Q: The target is large ribosomal subunit protein uL6 from Pseudomonadota, possibly just one domain of it.

Target sequence: MSRIGRNPVVVPAGVTATVDGQTVKMKGPKGELSFTCPEEIEVKKGAAGIEVKPRDETKKAQAMWGMARTQILNLADGVTKGYAHTLEIHGVGFRAALKGKDTLQLQIGFSHDVIHKIPPGVDVKVAGAKQEVIEVSGIDKQRVGQVAAEIRASRPPEPYQGKGIRYRGEYIHRKEGKKK

Starting minibinder: GEEELEEMAERLIKIFRENVDDPDLMDKYFELYERYRRELSDEEFQRLPDKLMPKIYEVVREEEEEEEEEENQ

Structure prediction before any mutation:
């Protein structure tokens, strides 16, 4: 089956998909997500998956088609894989700890511990031999991203030695010529 | 990183702007999008729409403004 955009979006195993009017809903192992297509888009559930087509050939309808198909693919990924950011704490003696299931405590070089309350729908785990890895995950992409960003913002990586909290794989732009 | 994701989003939106009358325009868009899906890690790919969606909405806004100008003439 072609993977080109005119082919239906395949519904993965373990996912239940429904289409009600313009709204696509998917239920999977990680939860339930939905997306409502704009008027320019015809959407229906066919035998091979979710069919997404523009209603006309205008540039607007084609752009909306690209957006809508992308969002529907993201629903399938979201309900099967969930969304995650992995953070790394860099610095001697810096570490994280979970207190209960809704509070993250950071020891990151300040005179006091930094406390984050974890909202519902977001899971935070501390990993690594020195408690230096923070895994933020959940079904709501925006909420997961915001929680990860707020944790990183507690102590962003400094440009000289890289001490702080960064995303795994994050490039740190180092200041030129100012190092001693 | 973020700079690479921005460039990928620009290349995707460029397809809409350079292939106005091409009947294969959306196939080119989806093929490139799928290539980026294979090239990026899951975490990076999950962020690509963050760079791409604003650019798509700009294309839509430009088309809406052109339609309004034509109607007011």

All structures and outcomes here are model predictions, so experiments might show different effects on binding.

What does Y29E/D50S do in the first trial?

A: It ranks lower, with no reliable placement on the target. The binder's Y29, in helix 2, had rested against target G66, and D50, in helix 3, had formed a salt bridge with target K141. Glutamate probably covers a bare glycine surface poorly, and serine cannot pair charges, so either swap could be responsible.

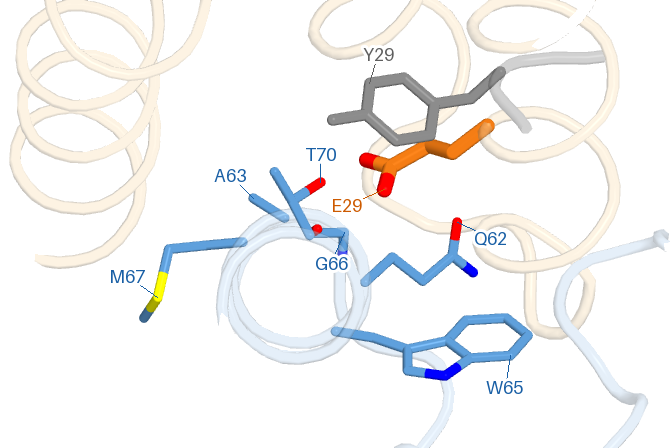
Y29E is overlaid on the parent's pose near target W65, G66 and T70, with the old side chain gray, the new one orange and target residues blue. Only one of the repeated predictions is pictured each time, with dashes for its possible hydrogen bonds; the discussion ignores those that don't recur across predictions.

Q: What about D27E/E63G?

A: This pair is computed to be unfavorable and leaves the pose uncertain. The binder's D27 only grazed target I4, while E63 lay against target K59 and K60. Glycine removes an acidic side chain beside those lysines and may loosen helix 3, though the longer residue at 27 could also matter.

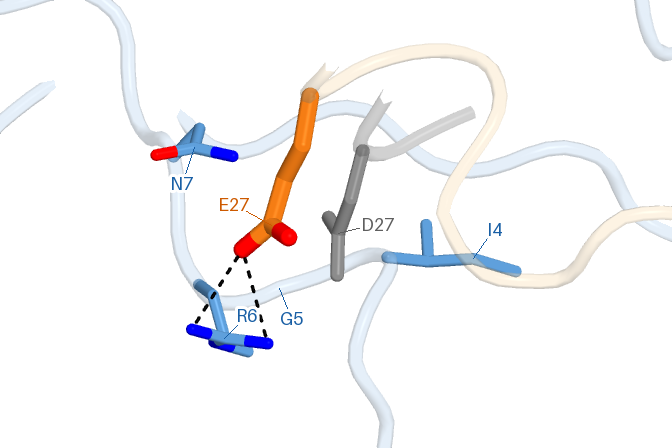
D27E is shown with target I4, G5, R6 and N7.

Q: And E34L/R37V, both in helix 2?

A: The design ranks far lower and has no dependable pose. The binder's E34 had no lasting contact, but R37 formed a salt bridge with target D77. Valine has neither the reach nor the charge for that, which is the likelier explanation.

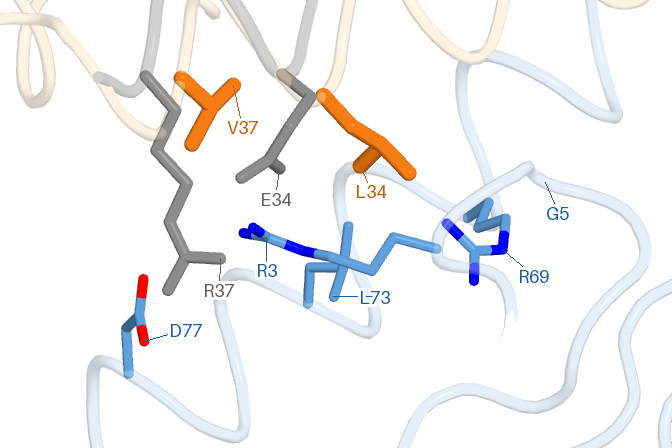
E34L/R37V is overlaid on the parent's pose near target R69, L73 and D77.

Q: How does E2D/F16M fare?

A: It ranks far higher and becomes the parent sequence. Binder position 2 stays clear of the target with either residue. In helix 1, F16 touched target A63 and made a backbone hydrogen bond to K59; M16 gives up that bond but covers both A63 and G66.

The binder's V20 also settles against target Q62 and A63, and D21 against K59, while binder M26 and V60 leave target Q62 and K60, respectively. Flexible methionine may fit these small target residues better than a rigid ring, although no trial separates the two swaps.

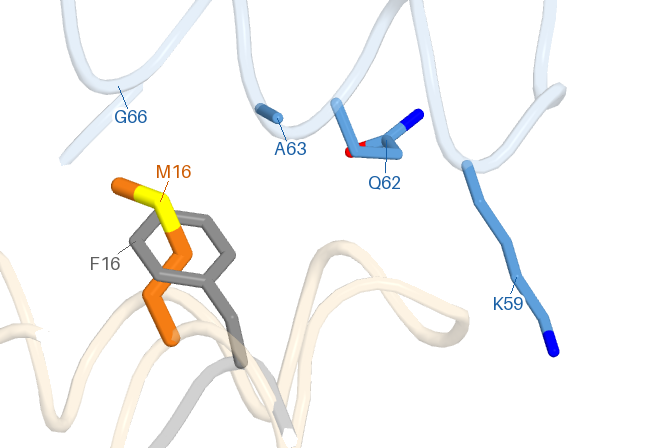
F16M is shown with target K59, Q62, A63 and G66.

Q: What happens with M26P/F30E?

A: The computed effect is strongly unfavorable, and no clear pose emerges. The binder's M26 lay on target W65, and F30 nestled among target I4, G5, W65, G66 and R69. Glutamate puts a charge into that largely nonpolar patch, and proline may distort helix 2.

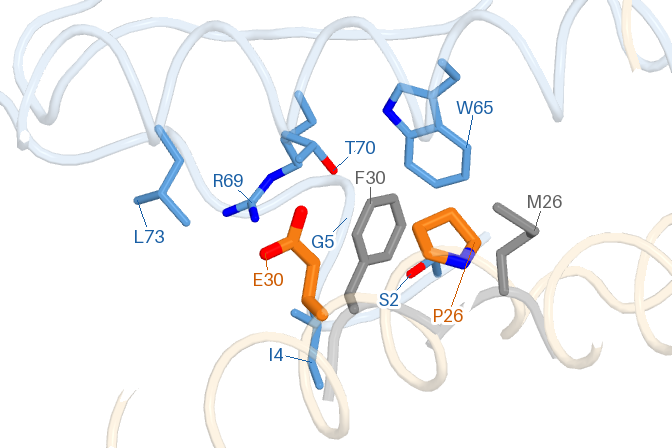
M26P/F30E is overlaid on the parent's pose near target I4, W65 and R69.

Q: What comes of V60I/E67D?

A: This one ranks higher, so both swaps join the parent sequence. In helix 3, the binder's I60 touches target A63 and M64 just as valine did, and its extra carbon may fill the space more snugly. Binder E67 had brushed target K60, whereas D67 makes no steady contact. The credit belongs to the pair.

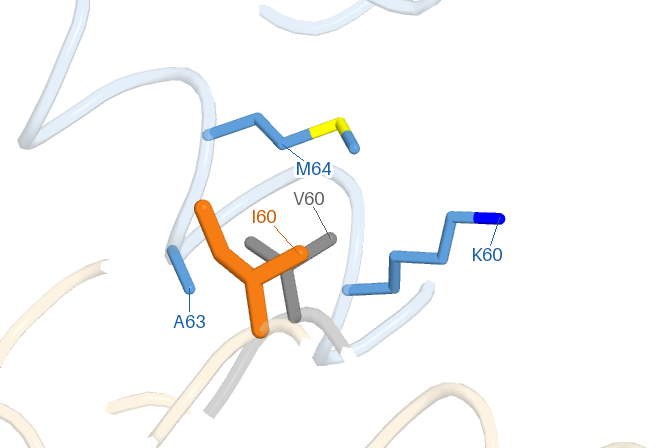
V60I is shown with target K60, A63 and M64.

Q: And I60N/E66R?

A: It ranks far below the parent sequence, without a trustworthy pose. Asparagine puts a polar amide where the binder's I60 met target A63 and M64, plausibly a poor match for those nonpolar residues. Binder E66 had no stable contact, but reversing its charge near a lysine-rich stretch of target may also hurt.

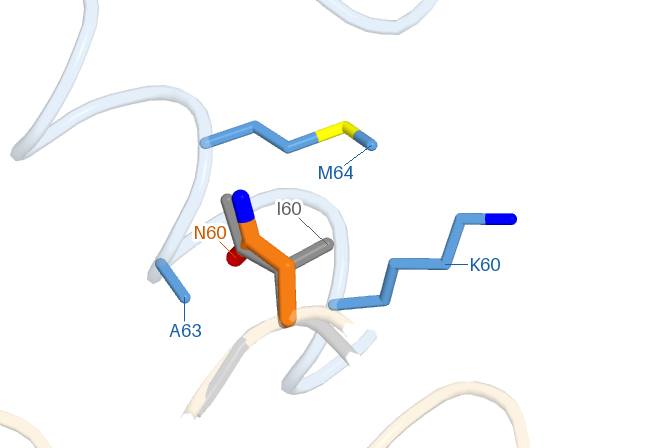
I60N is overlaid on the parent's pose beside target K60, A63 and M64.

Q: How about E43M/E64Y?

A: These swaps are computed to be very unfavorable. The binder's E43 lay along target strand residues A84 and H85 and hydrogen-bonded to T86, including its backbone; M43 merely touches T86. Binder Y64 still leans on target K60 but lacks the salt bridge E64 made. Both ends of helix 3 thus lose polar partners, which probably explains the drop.

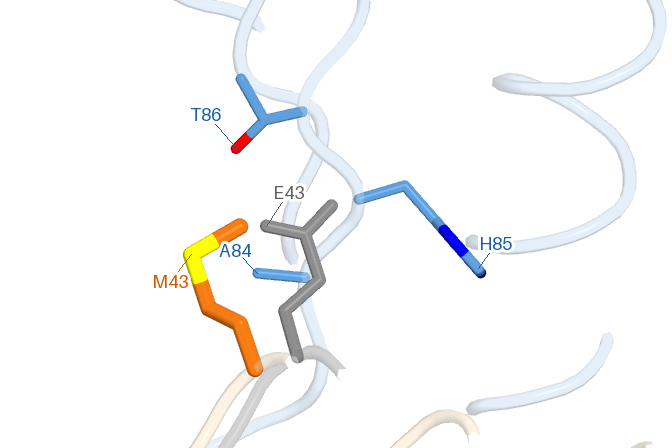
E43M is shown with target A84, H85 and T86.

Q: What does D22L/Q46E do?

A: It falls far lower in the ranking, and its placement is unresolved. The binder's loop residue D22 had no persistent contact. Its Q46 touched target Y83 and hydrogen-bonded to the backbone of G82 and A84. Glutamate is similar in shape but cannot donate a side-chain hydrogen bond, so it may be repelled by backbone carbonyls there.

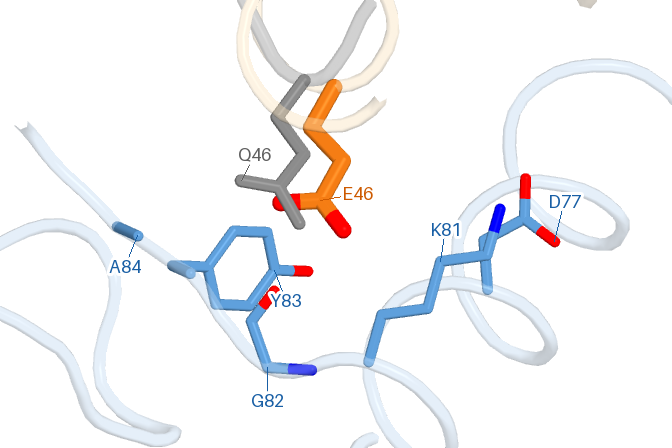
Q46E is overlaid on the parent's pose near target G82, Y83 and A84.

Q: What about E31V/E66P?

A: The variant ranks far lower. The binder's V31 touches target I4 as E31 did, and position 66 remains out of contact, so the contacts don't explain the result. Proline may disrupt helix 3, and both swaps remove negative charge from a binder facing a basic surface.

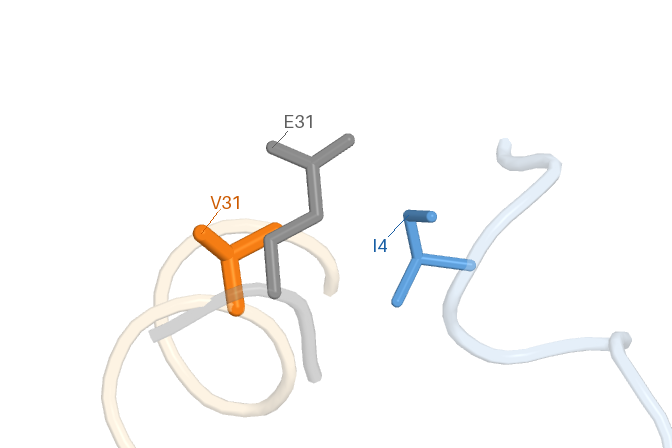
E31V is shown with target I4.

Q: And F30L/V59G?

A: The computed outcome is strongly unfavorable, with no settled pose. Leucine is hydrophobic but may not replace the broad ring that binder F30 laid between target I4, W65 and R69. Binder V59 only skimmed target A63, yet glycine there could weaken helix 3.

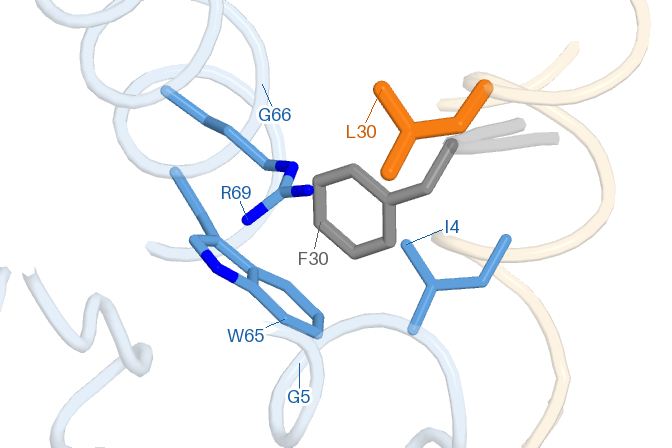
F30L is shown with target I4, G5, W65, G66 and R69.

Q: How does P49G/Y57F do?

A: It ranks much lower. The binder's F57 keeps the contact Y57 had with target M67, and position 49 trades a faint touch on target N74 for one on K141. Elsewhere, binder D50 loses its salt bridge to target K141 and hydrogen-bonds to H85, while binder Y29 leaves target G66. Glycine may let helix 3 shift, though the missing tyrosine hydroxyl could contribute.

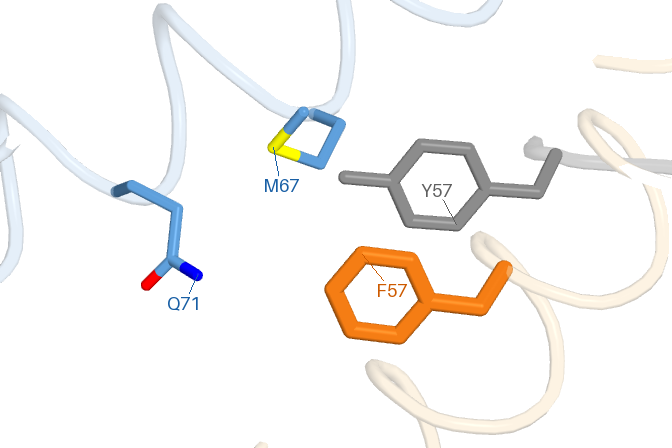
Y57F is shown with target M67 and Q71.

Q: What happens with F30I/E31D?

A: The design ranks far lower, and the binder shifts on the target. Its I30 retains target W65 and R69 and reaches N7, but loses I4, G5 and G66. The shorter D31 also lets go of target I4, and binder V20 leaves target Q62 and A63. With the earlier swaps at 30, this suggests the patch prefers an aromatic ring, though each came with a second change.

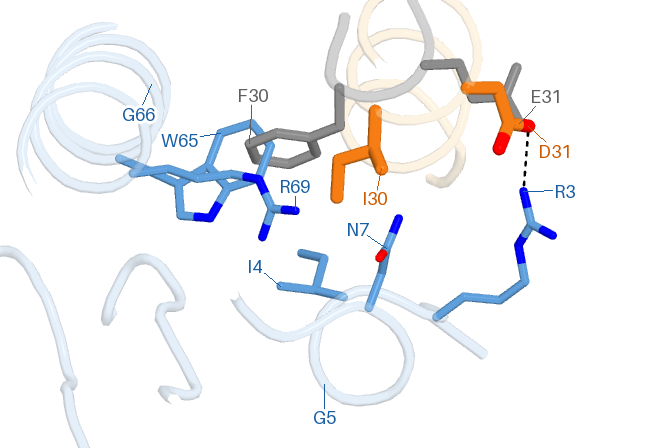
F30I/E31D is shown with target I4, N7, W65 and R69.

Q: What about Y57M/E63A?

A: The pair is computed to be highly unfavorable. The binder's M57 fails to keep the tyrosine's contact with target M67. Binder A63 still touches target K59 and K60, but without glutamate's complementary charge. Either loss may matter, and a new salt bridge from binder E66 to target K59 apparently does not compensate.

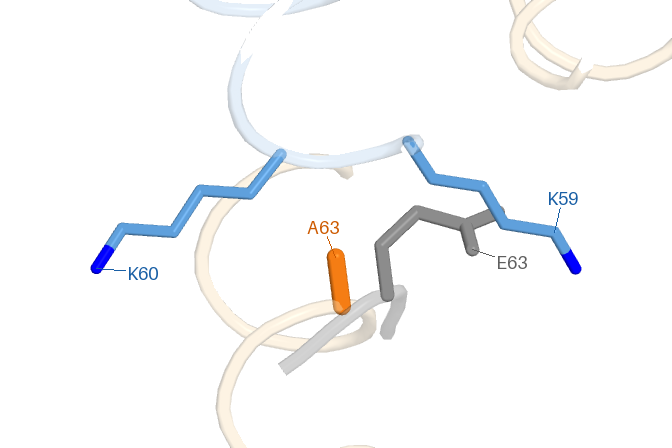
E63A is shown with target K59 and K60.

Q: And I56M/I60V?

A: It ranks far lower. The binder's I56 touched target M67, and M56 extends to A63 and G66 as well. Binder V60 keeps target M64 but trades A63 for K60. Meanwhile, binder M16 loses target G66 and binder V20 loses target Q62 and A63. The longer residue at 56 may crowd out helix 1, and valine undoes part of an earlier favorable pair.

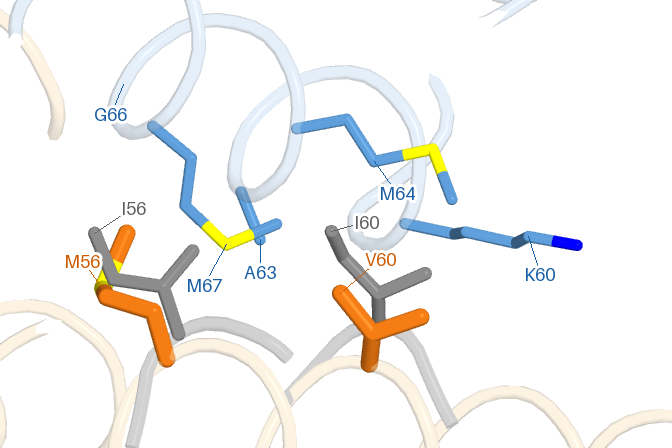
I56M/I60V is shown with target A63, M64, G66 and M67.

Q: Which design is best overall?

A: The one carrying E2D/F16M/V60I/E67D, which ranks far higher than the start and has a confidently predicted interface.

Final sequence: GDEELEEMAERLIKIMRENVDDPDLMDKYFELYERYRRELSDEEFQRLPDKLMPKIYEVIREEEEEDEEEENQ

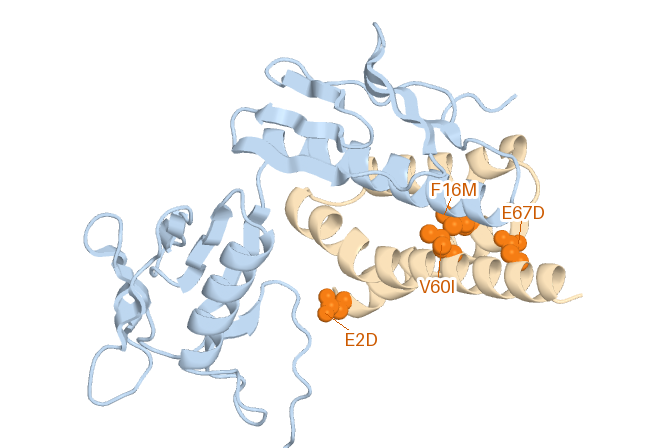
The final complex is shown with the target pale blue, the binder pale orange and the side chains that differ from the start as orange spheres.

Q: What does this target want from a binder?

A: The predictions favor a nonpolar center over the target helix running through A63, W65, G66 and M67. On the binder, that means flexible methionine at 16, isoleucine at 56 and 60, phenylalanine at 30, and tyrosine at 29 and 57.

Around that center they favor matched polar groups. The binder's acidic D21, D42, D50 and E64 pair with target K59, K81, K141 and K60, respectively, and binder R37 pairs with target D77. Binder Q46 and E43 hydrogen-bond to the target's G82 to T86 segment, and in the final model binder D27 does the same along target S2 to G5.

They disfavor polar residues in the center, smaller replacements for F30, lost salt bridges, and new glycines or prolines in the helices. Because every trial changes two residues, these preferences for individual positions remain inferences.